Recognition of a Nitrospirota restriction endonuclease domain by a helical minibinder

A surface that mixes hydrocarbon with charge poses two problems at once: a partner must cover the nonpolar side chains closely, yet leave no polar group buried without a hydrogen bond. The site studied here, on a restriction endonuclease domain-containing protein from Nitrospirota, was of this kind. It combined a helix bearing leucine and isoleucine, a strand bearing aromatic rings, and several glutamates at the margins.

Target sequence: MSTITREAGIQTLHDQVVSLVAQRWAKTVPSKVTINTDAERTRWAASDRSYPDVVGWSLSAGRNTIEWIAEVETEESLSEPDTQSRWREDAVLGVPFYLFVPKGHRETAQKLAAITGVTLNCVYEYFFLNATFQLS

Starting binder, 80 residues: SSSLKQAIELVGAQAIEIYQKSGKSIDEVVDEAAETMMKNYRSLLERYGYDLDDPKVAEKLTKALKKIYREQLEEAKRSQ

Predicted starting complex, target first:
């Protein structure tokens, strides 16, 4: 069993970025979007072994059908072995899998996914420009 | 790109949203943003070397954060 132990401030940052990603994508994609953070009381399991940070549910197939998933990483978590183990558990779902990493870390994340054997549908970078949240 | 810089920027983005959606003054929002940063990101600030048990350090850091957020909010106001 793999766990990620985040320092409290890093956990807070992670969870707030998860919320920002989810808000952006809920306005853009035709899916019901839920999140899994330490601050949320409602956690949405994609399976008994997978609680991805962001889960997109099919609107047409009912609320129990997962359409896509996403994970948010911080600079600190990208190098942790437990992170890649969580990616493997998520990838078992067999749905489009998106990754969100800090600006400058896309290539690192792509190499880690390749080493881990995980296929990512896309790797996005997140950053702030003039205090405005950006995805690229 | 450091996690500290990202946290400061994130709190600033939230502060701008609050300012634009509320009737609060810039002063009120600046104070709240600095408090949020100090409260919600205490351990991250300590990771980057700030000894927040020292009241002089905490006071100096709070003033620095307020300056950052004031600059961000004044810029957001000019863009309206």
């Amino acid at each position: 069993m793999s766990t990620i132990t985040r320092e409290a401030g890093i956990q807070t940052l992670h969870d707030q970025v998860v919320s920002l990603v989810a808000q952006r994508w809920a306005k853009t994609v035709p899916s019901k979007v839920t999140i899994n953070t330490d601050a949320e009381r409602t956690r949405w399991a994609a399976s008994d072994r997978s609680y991805p940070d962001v889960v997109g549910w099919s609107l047409s197939a009912g609320r129990n059908t997962i359409e896509w998933i996403a994970e948010v990483e911080t600079e600190e978590s990208l190098s942790e072995p437990d992170t890649q183990s969580r990616w493997r558990e998520d990838a078992v779902l067999g749905v489009p899998f998106y990754l969100f990493v800090p600006k400058g870390h896309r290539e690192t994340a792509q190499k880690l996914a390749a080493i881990t054997g995980v296929t990512l549908n896309c790797v996005y970078e997140y950053f702030f420009l003039n205090a405005t949240f950006q995805l690229s | 790109s450091s996690s500290l810089k990202q946290a400061i920027e994130l709190v600033g983005a939230q502060a701008i949203e609050i300012y634009q959606k509320s009737g609060k003054s810039i002063d009120e929002v600046v104070d709240e943003a600095a408090e949020t940063m100090m409260k919600n990101y205490r351990s991250l600030l300590e990771r980057y070397g700030y000894d927040l048990d020292d009241p002089k350090v905490a006071e100096k850091l709070t003033k620095a954060l307020k300056k950052i957020y004031r600059e961000q909010l004044e810029e957001a106001k000019r863009s309206q």

All structures were computed, and each verdict on binding is a prediction from those models, not a measurement.

At the start, the binder's first helix lay against target L13, Q16, L20, F128 and A131, with a hydrogen bond to E76. Its second helix met the target between E7 and Q16. A script chose the changes, and each design was built on and compared with the reference, meaning the best design up to that point, initially the starting binder.

1. The change S2K was predicted to impair binding. Binder S2, at the beginning of the first helix, had only grazed target E75, whereas the lysine lay against it. Opposite charges might seem a natural match, but no salt bridge appeared, and the added contact may not have repaid the cost of restraining a long, flexible side chain. The starting binder remained the reference.

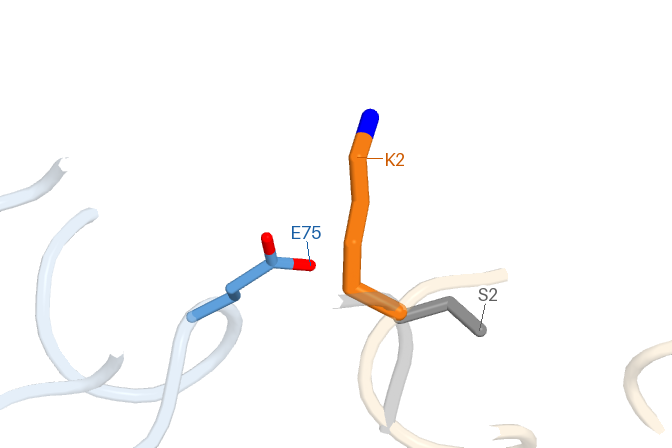
S2K beside target E75, with the old side chain gray, the new one orange and the target's residues blue, as in all close-ups. Throughout, dashed lines are the polar contacts of just the one model drawn; some don't hold up in repeat predictions, and the text doesn't count them.

2. Together, E9R and Y41V were predicted to impair binding severely. Binder E9 had rested on target F128, while Y41, in the second helix, had covered target G9, T12 and L13 and formed a hydrogen bond with Q16. The variant could not be placed reliably on the target. Valine lacks the reach and hydroxyl of tyrosine, a plausible cause, but the charge reversal at position 9 may also have contributed.

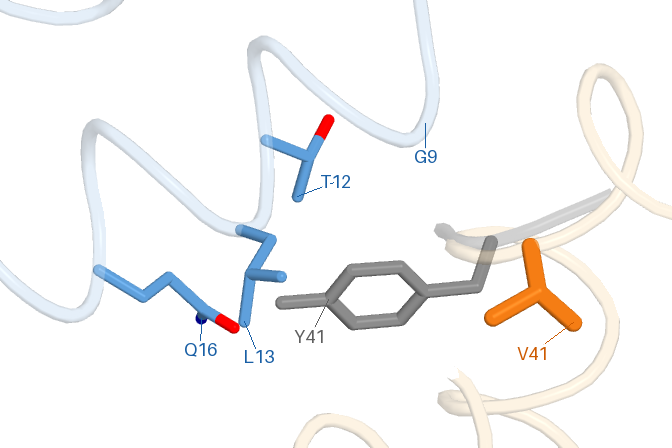
Y41V laid onto the earlier pose, with target G9, T12, L13 and Q16.

3. For Q6N with Y41H, the prediction was greatly impaired binding. Binder Q6 had lain on target L13, a residue that Y41 also touched, so both changes shortened side chains around the same leucine. Histidine is aromatic but smaller and more polar than tyrosine, and might cover this helix poorly. With no dependable model of the complex, the two effects could not be separated here.

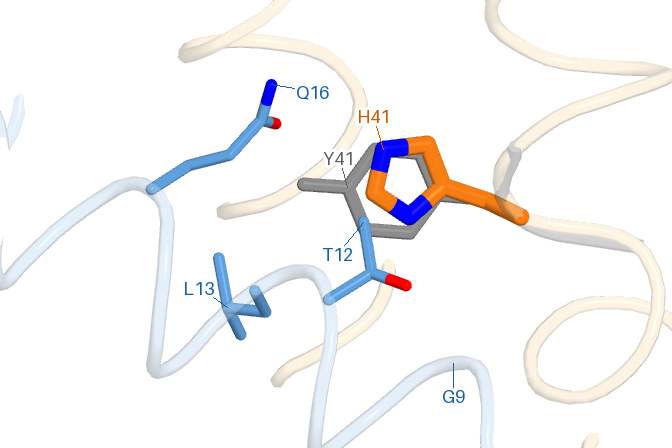
Y41H laid onto the earlier pose, with target G9, T12, L13 and Q16.

4. The pair S2E and L10Y was predicted to impair binding sharply, and the binding geometry became uncertain. Binder L10, in the first helix, had fitted among target Q16, L20 and F128, where a long, rigid tyrosine may have been too bulky. The new binder E2 also brought a negative charge to a position beside target E75. Either could have been harmful.

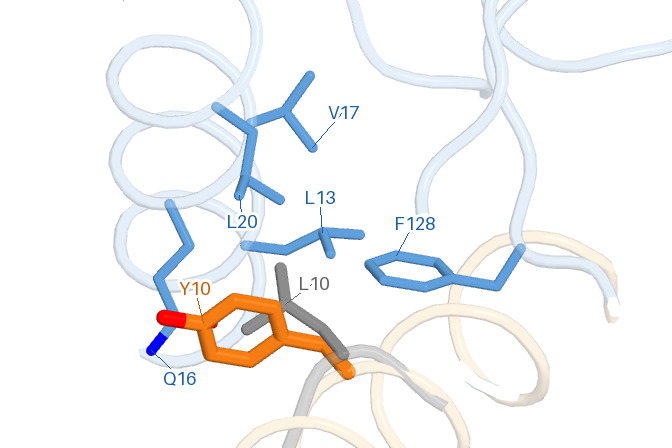
L10Y among target L13, Q16, V17, L20 and F128.

5. Combining N40L and L44A was predicted to impair binding by a wide margin. In the second helix, binder N40 had scarcely reached target T12, but L44 had covered target G9 and I10. No trustworthy arrangement emerged for the variant. Cutting leucine back to a methyl group probably removed useful nonpolar contact, although that change was not tested alone.

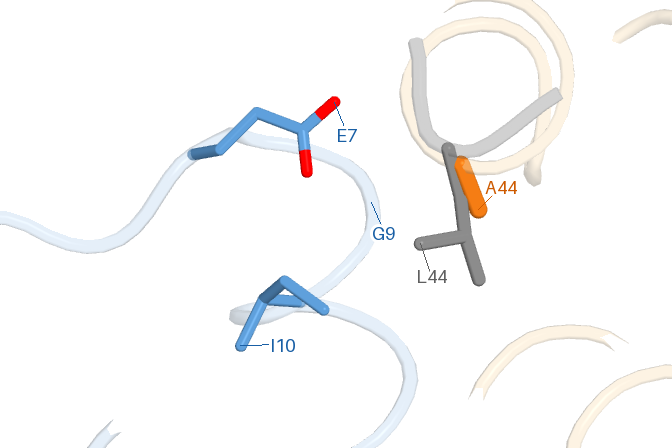
L44A laid onto the earlier pose, with target E7, G9 and I10.

6. L10Y with R47N was predicted to impair binding heavily, again leaving the binder's placement unresolved. Binder R47 had lain against target E7, and asparagine offered neither its length nor its complementary charge. A second poor result with tyrosine at binder position 10 suggested crowding near target F128, though both results involved another change.

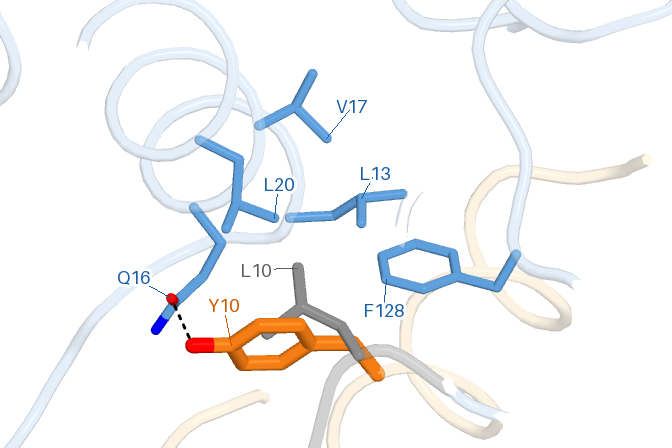
L10Y with target L13, Q16, V17, L20 and F128 around it.

7. On its own, Q6N was predicted to improve binding. Binder N6 still lay on target L13, and binder A13 lost its contact with target F128, so the contacts did not explain the gain. An amide shorter by one methylene may simply have fitted the space better. The result also pointed to Y41H as the likelier liability in design 3. This design became the reference.

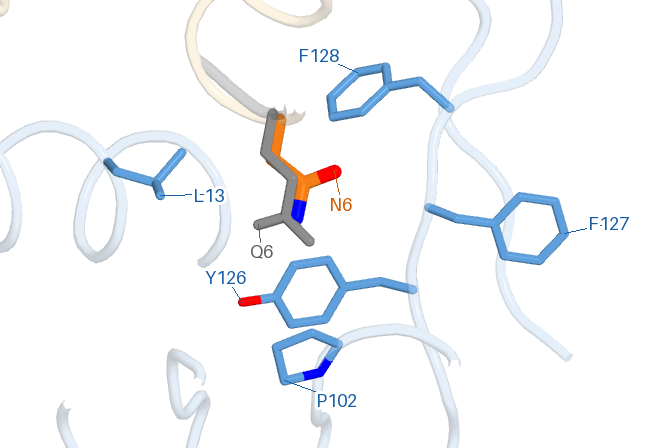
Q6N near target L13, P102, Y126, F127 and F128.

8. E9Q and Q72E together were predicted to impair binding. In the reference, binder E9 touched target F128 and formed a hydrogen bond with the backbone of A131; glutamine kept only the former contact. In the third helix, binder position 72 lost its faint touch on target A131. Elsewhere, binder A13 reached target F128, binder I16 reached target A131, and binder R47 formed a salt bridge with target E76. These gains evidently did not suffice, and neither change was carried forward.

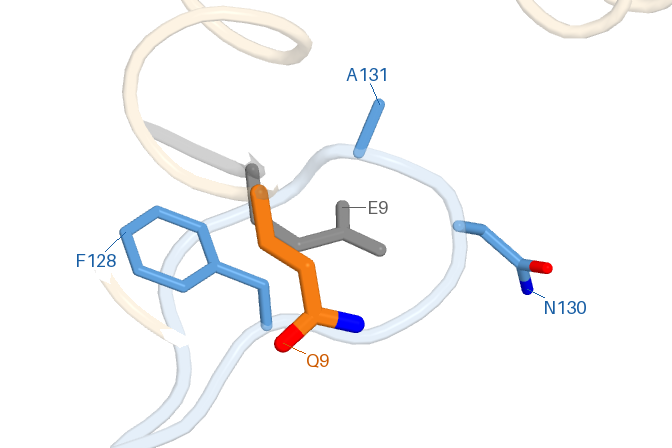
E9Q beside target F128, N130 and A131.

9. A large impairment of binding was predicted for L10Q with S43K. Glutamine put a polar amide where binder L10 had met the nonpolar target residues L20 and F128. Lysine removed the hydroxyl of binder S43, which had formed a hydrogen bond with the backbone of target G9. That glycine lies near the start of a helix, where positive charge is generally unwelcome. Both explanations remained tentative, since the complex could not be modeled with confidence.

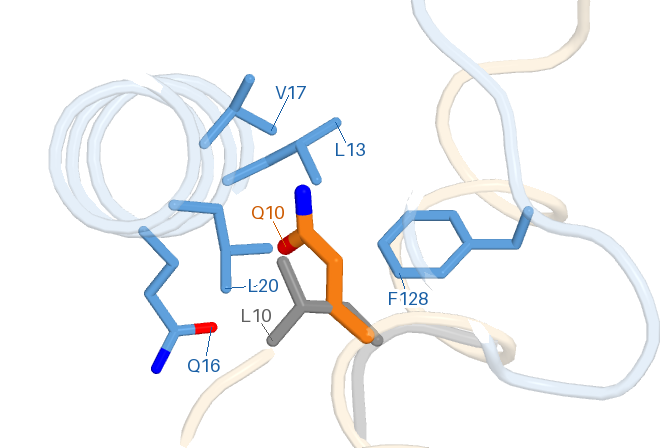
L10Q laid onto the earlier pose, with target L13, Q16, V17, L20 and F128.

10. N6Q, accompanied by E59A, was predicted to impair binding. The restored binder glutamine lay on target L13, and binder A13 regained target F128, reversing what had happened in design 7. Binder position 59, in the third helix, had no persistent contact with the target in either form. The outcome agreed with a preference for the shorter amide at position 6, and the reference kept N6.

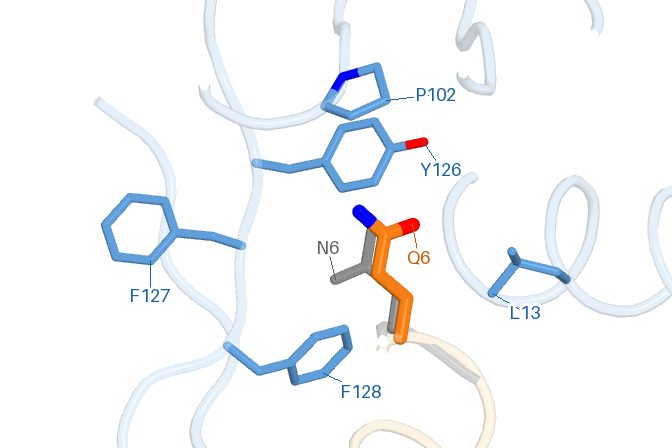
N6Q near target L13, P102, Y126, F127 and F128.

11. The change A13S was predicted to leave binding essentially unaltered. Alanine and serine at this position in the binder's first helix both touched target A131. The hydroxyl added little bulk and gained no hydrogen bond to the target, which suggested that either small residue would serve. The reference retained alanine.

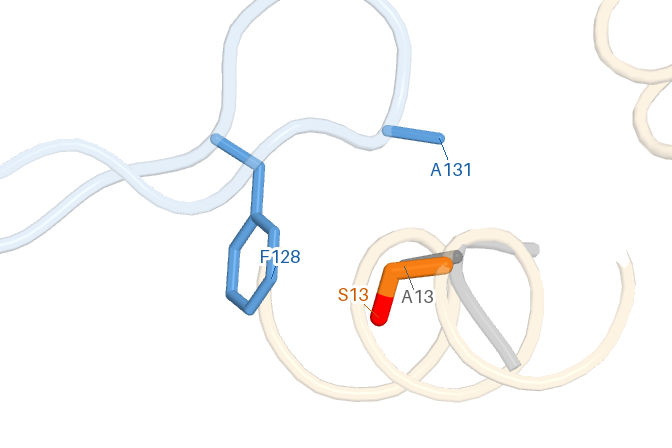
A13S beside target F128 and A131.

12. E9G with L44Y was predicted to impair binding drastically, and no credible bound arrangement was found. Glycine removed the side chain through which binder E9 had engaged target F128 and A131. Tyrosine placed a large ring where binder L44 had fitted against target G9 and I10. Because a target glycine lets a partner approach the backbone closely, there may have been little room for that ring.

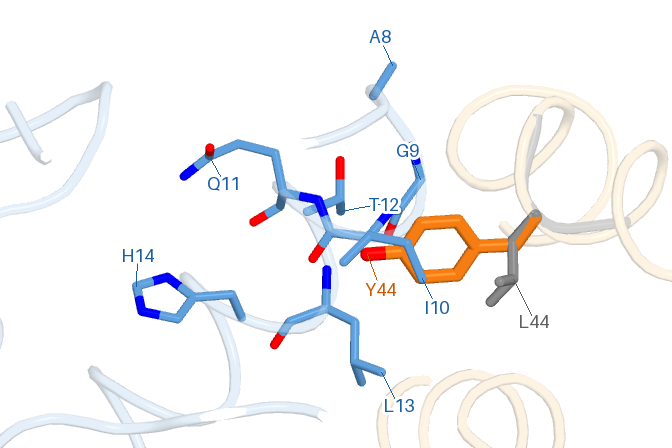
L44Y laid onto the earlier pose, with the target stretch from A8 to H14.

13. E9G with S43D was predicted to improve binding. Binder G9 only brushed target F128 and A131, but binder D43 lay against target R6 and formed hydrogen bonds with the backbone of both A8 and G9. A carboxylate suits the free amide NH groups at the start of a helix, and may have capped this one. Binder S1 and the backbone of S2 gained hydrogen bonds to target E75, and binder N6 reached target Y126. In exchange, binder L10 left target L20, binder L44 left target G9, and binder Y41 lost its bond to target Q16. Neither change could be credited alone, but the tolerance of glycine implicated L44Y in design 12. Both entered the new reference.

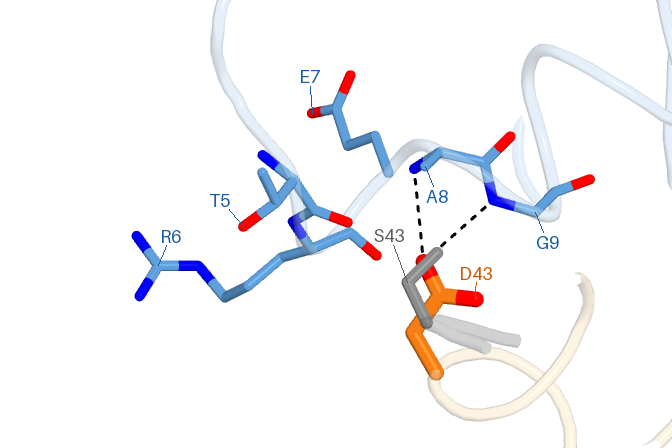
S43D beside target T5, R6, E7, A8 and G9.

14. Binding was predicted to be impaired by N6L with M38L. Binder N6 had touched target L13, Y126 and F128, and leucine extended this to P102 and F127. However, the backbone of binder S3 lost a hydrogen bond to target E75, while binder position 38 stayed clear of the target. The leucine at position 6 may have displaced the tip of the first helix, so that wider nonpolar contact came at the expense of polar pairing.

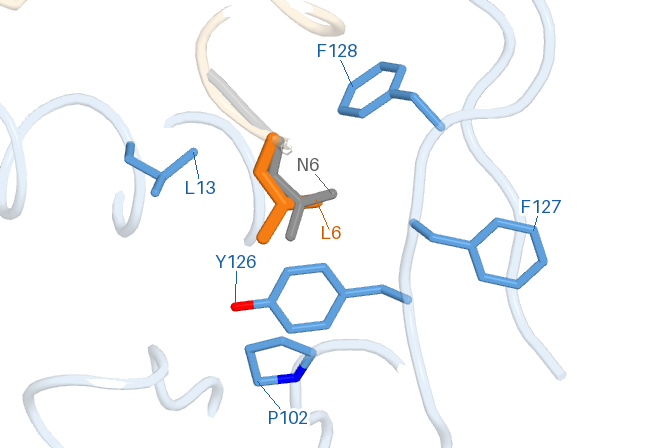
N6L among target L13, P102, Y126, F127 and F128.

15. N6L alone was predicted to impair binding severely. The position of the binder became uncertain, leaving no reliable contacts to compare with those of N6. Despite nonpolar neighbors such as target L13 and F128, this position seemed to favor the compact, planar amide of asparagine over leucine's branched hydrocarbon. The contacts did not reveal why the loss was smaller when M38L was present. N6 stayed in the reference.

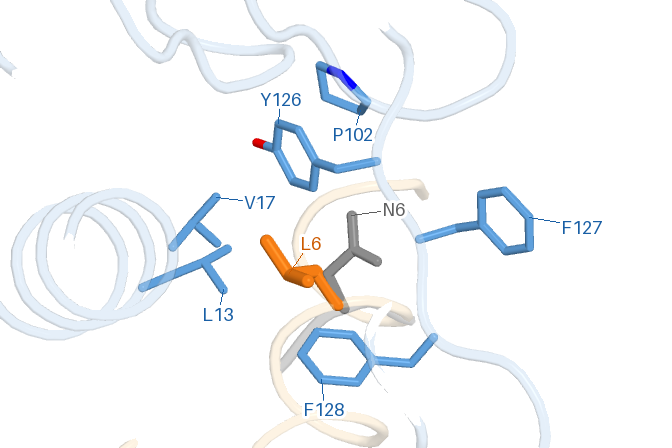
N6L laid onto the earlier pose, with target L13, V17, P102, Y126, F127 and F128.

16. N40D was predicted to make little difference to binding. Both side chains at this position in the binder's second helix just skimmed target G9. Binder D43 gained contact with target E7, and binder Q72 lost contact with target A131. The added charge probably remained exposed to water at the rim of the interface, and the change was not kept.

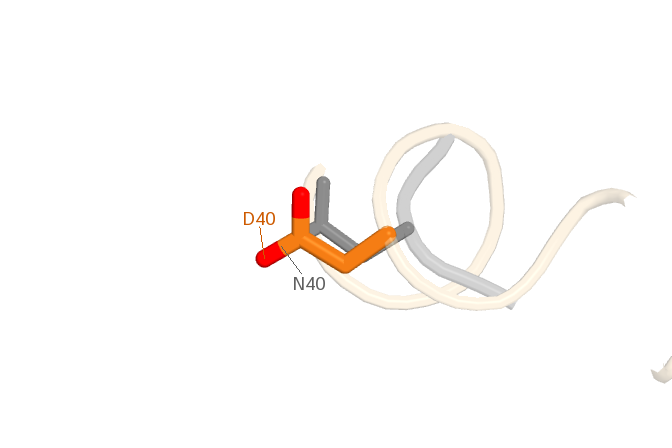
N40D, with no target residue close enough to be drawn.

17. I68T with Q72N was predicted to improve binding. Both changes lay in the binder's third helix. Position 68 made no lasting contact with the target before or after, and N72 rested on target A131 as Q72 had. These contacts did not account for the gain, although smaller side chains might have let the helices settle differently. Both changes were kept, with their separate contributions unknown.

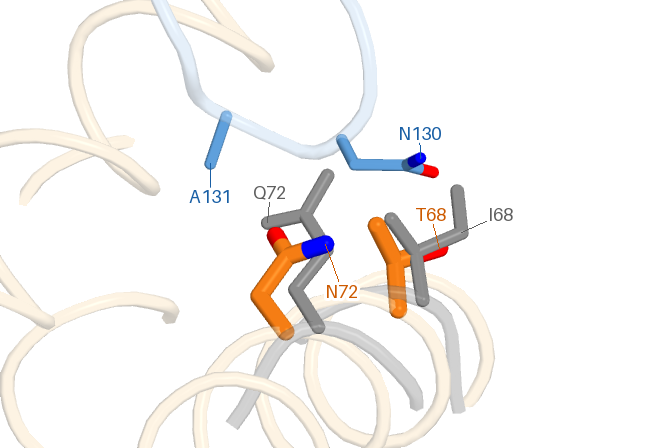
Q72N and I68T, with target N130 and A131.

Design 17 was the best overall. It carried Q6N, E9G, S43D, I68T and Q72N, gave a confidently modeled interface, and was predicted to bind far better than the starting binder.

Final binder: SSSLKNAIGLVGAQAIEIYQKSGKSIDEVVDEAAETMMKNYRDLLERYGYDLDDPKVAEKLTKALKKTYRENLEEAKRSQ

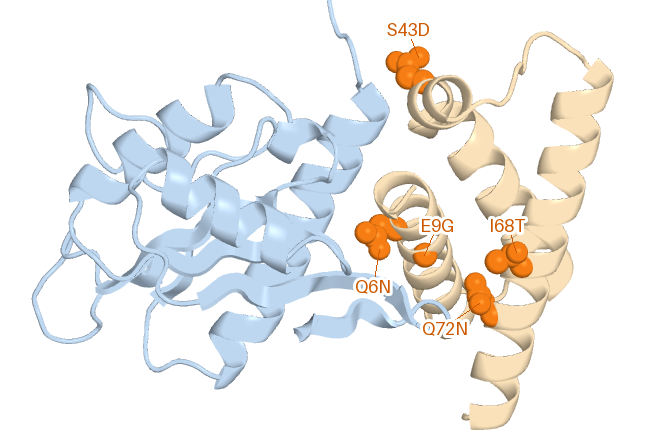
The whole final complex, with the target pale blue, the binder pale orange and the side chains that differ from the start as orange spheres.

For this target, the predictions favored a closely fitted core with polar groups around it. Binder N6 lay on target L13, Y126 and F128, and did better than glutamine or leucine. Binder L10 met target Q16 and F128, binder Y41 covered target G9, T12 and L13, and binder L44 lay on target I10. Every design that replaced one of these last three was predicted to bind far worse, although each carried a second change. Small side chains sufficed at binder positions 9 and 13, near target F128 and A131.

At the margins, the favored arrangement offered hydrogen bonds to target E75 and E76 from the binder's first three serines and Y48, a salt bridge from binder R47 to target E7, and a short amide at binder position 72 against target A131. Aspartate at binder position 43 belonged to an improving pair, but its backbone hydrogen bonds were not evident in the final model.

The predictions argued most directly against lysine at binder position 2 and against glutamine or leucine at position 6. With less certainty, they disfavored tyrosine or glutamine at 10, a smaller residue at 41, and alanine or tyrosine at 44. They favored side chains matched in size and polarity to their surroundings over those that merely touched more of the target.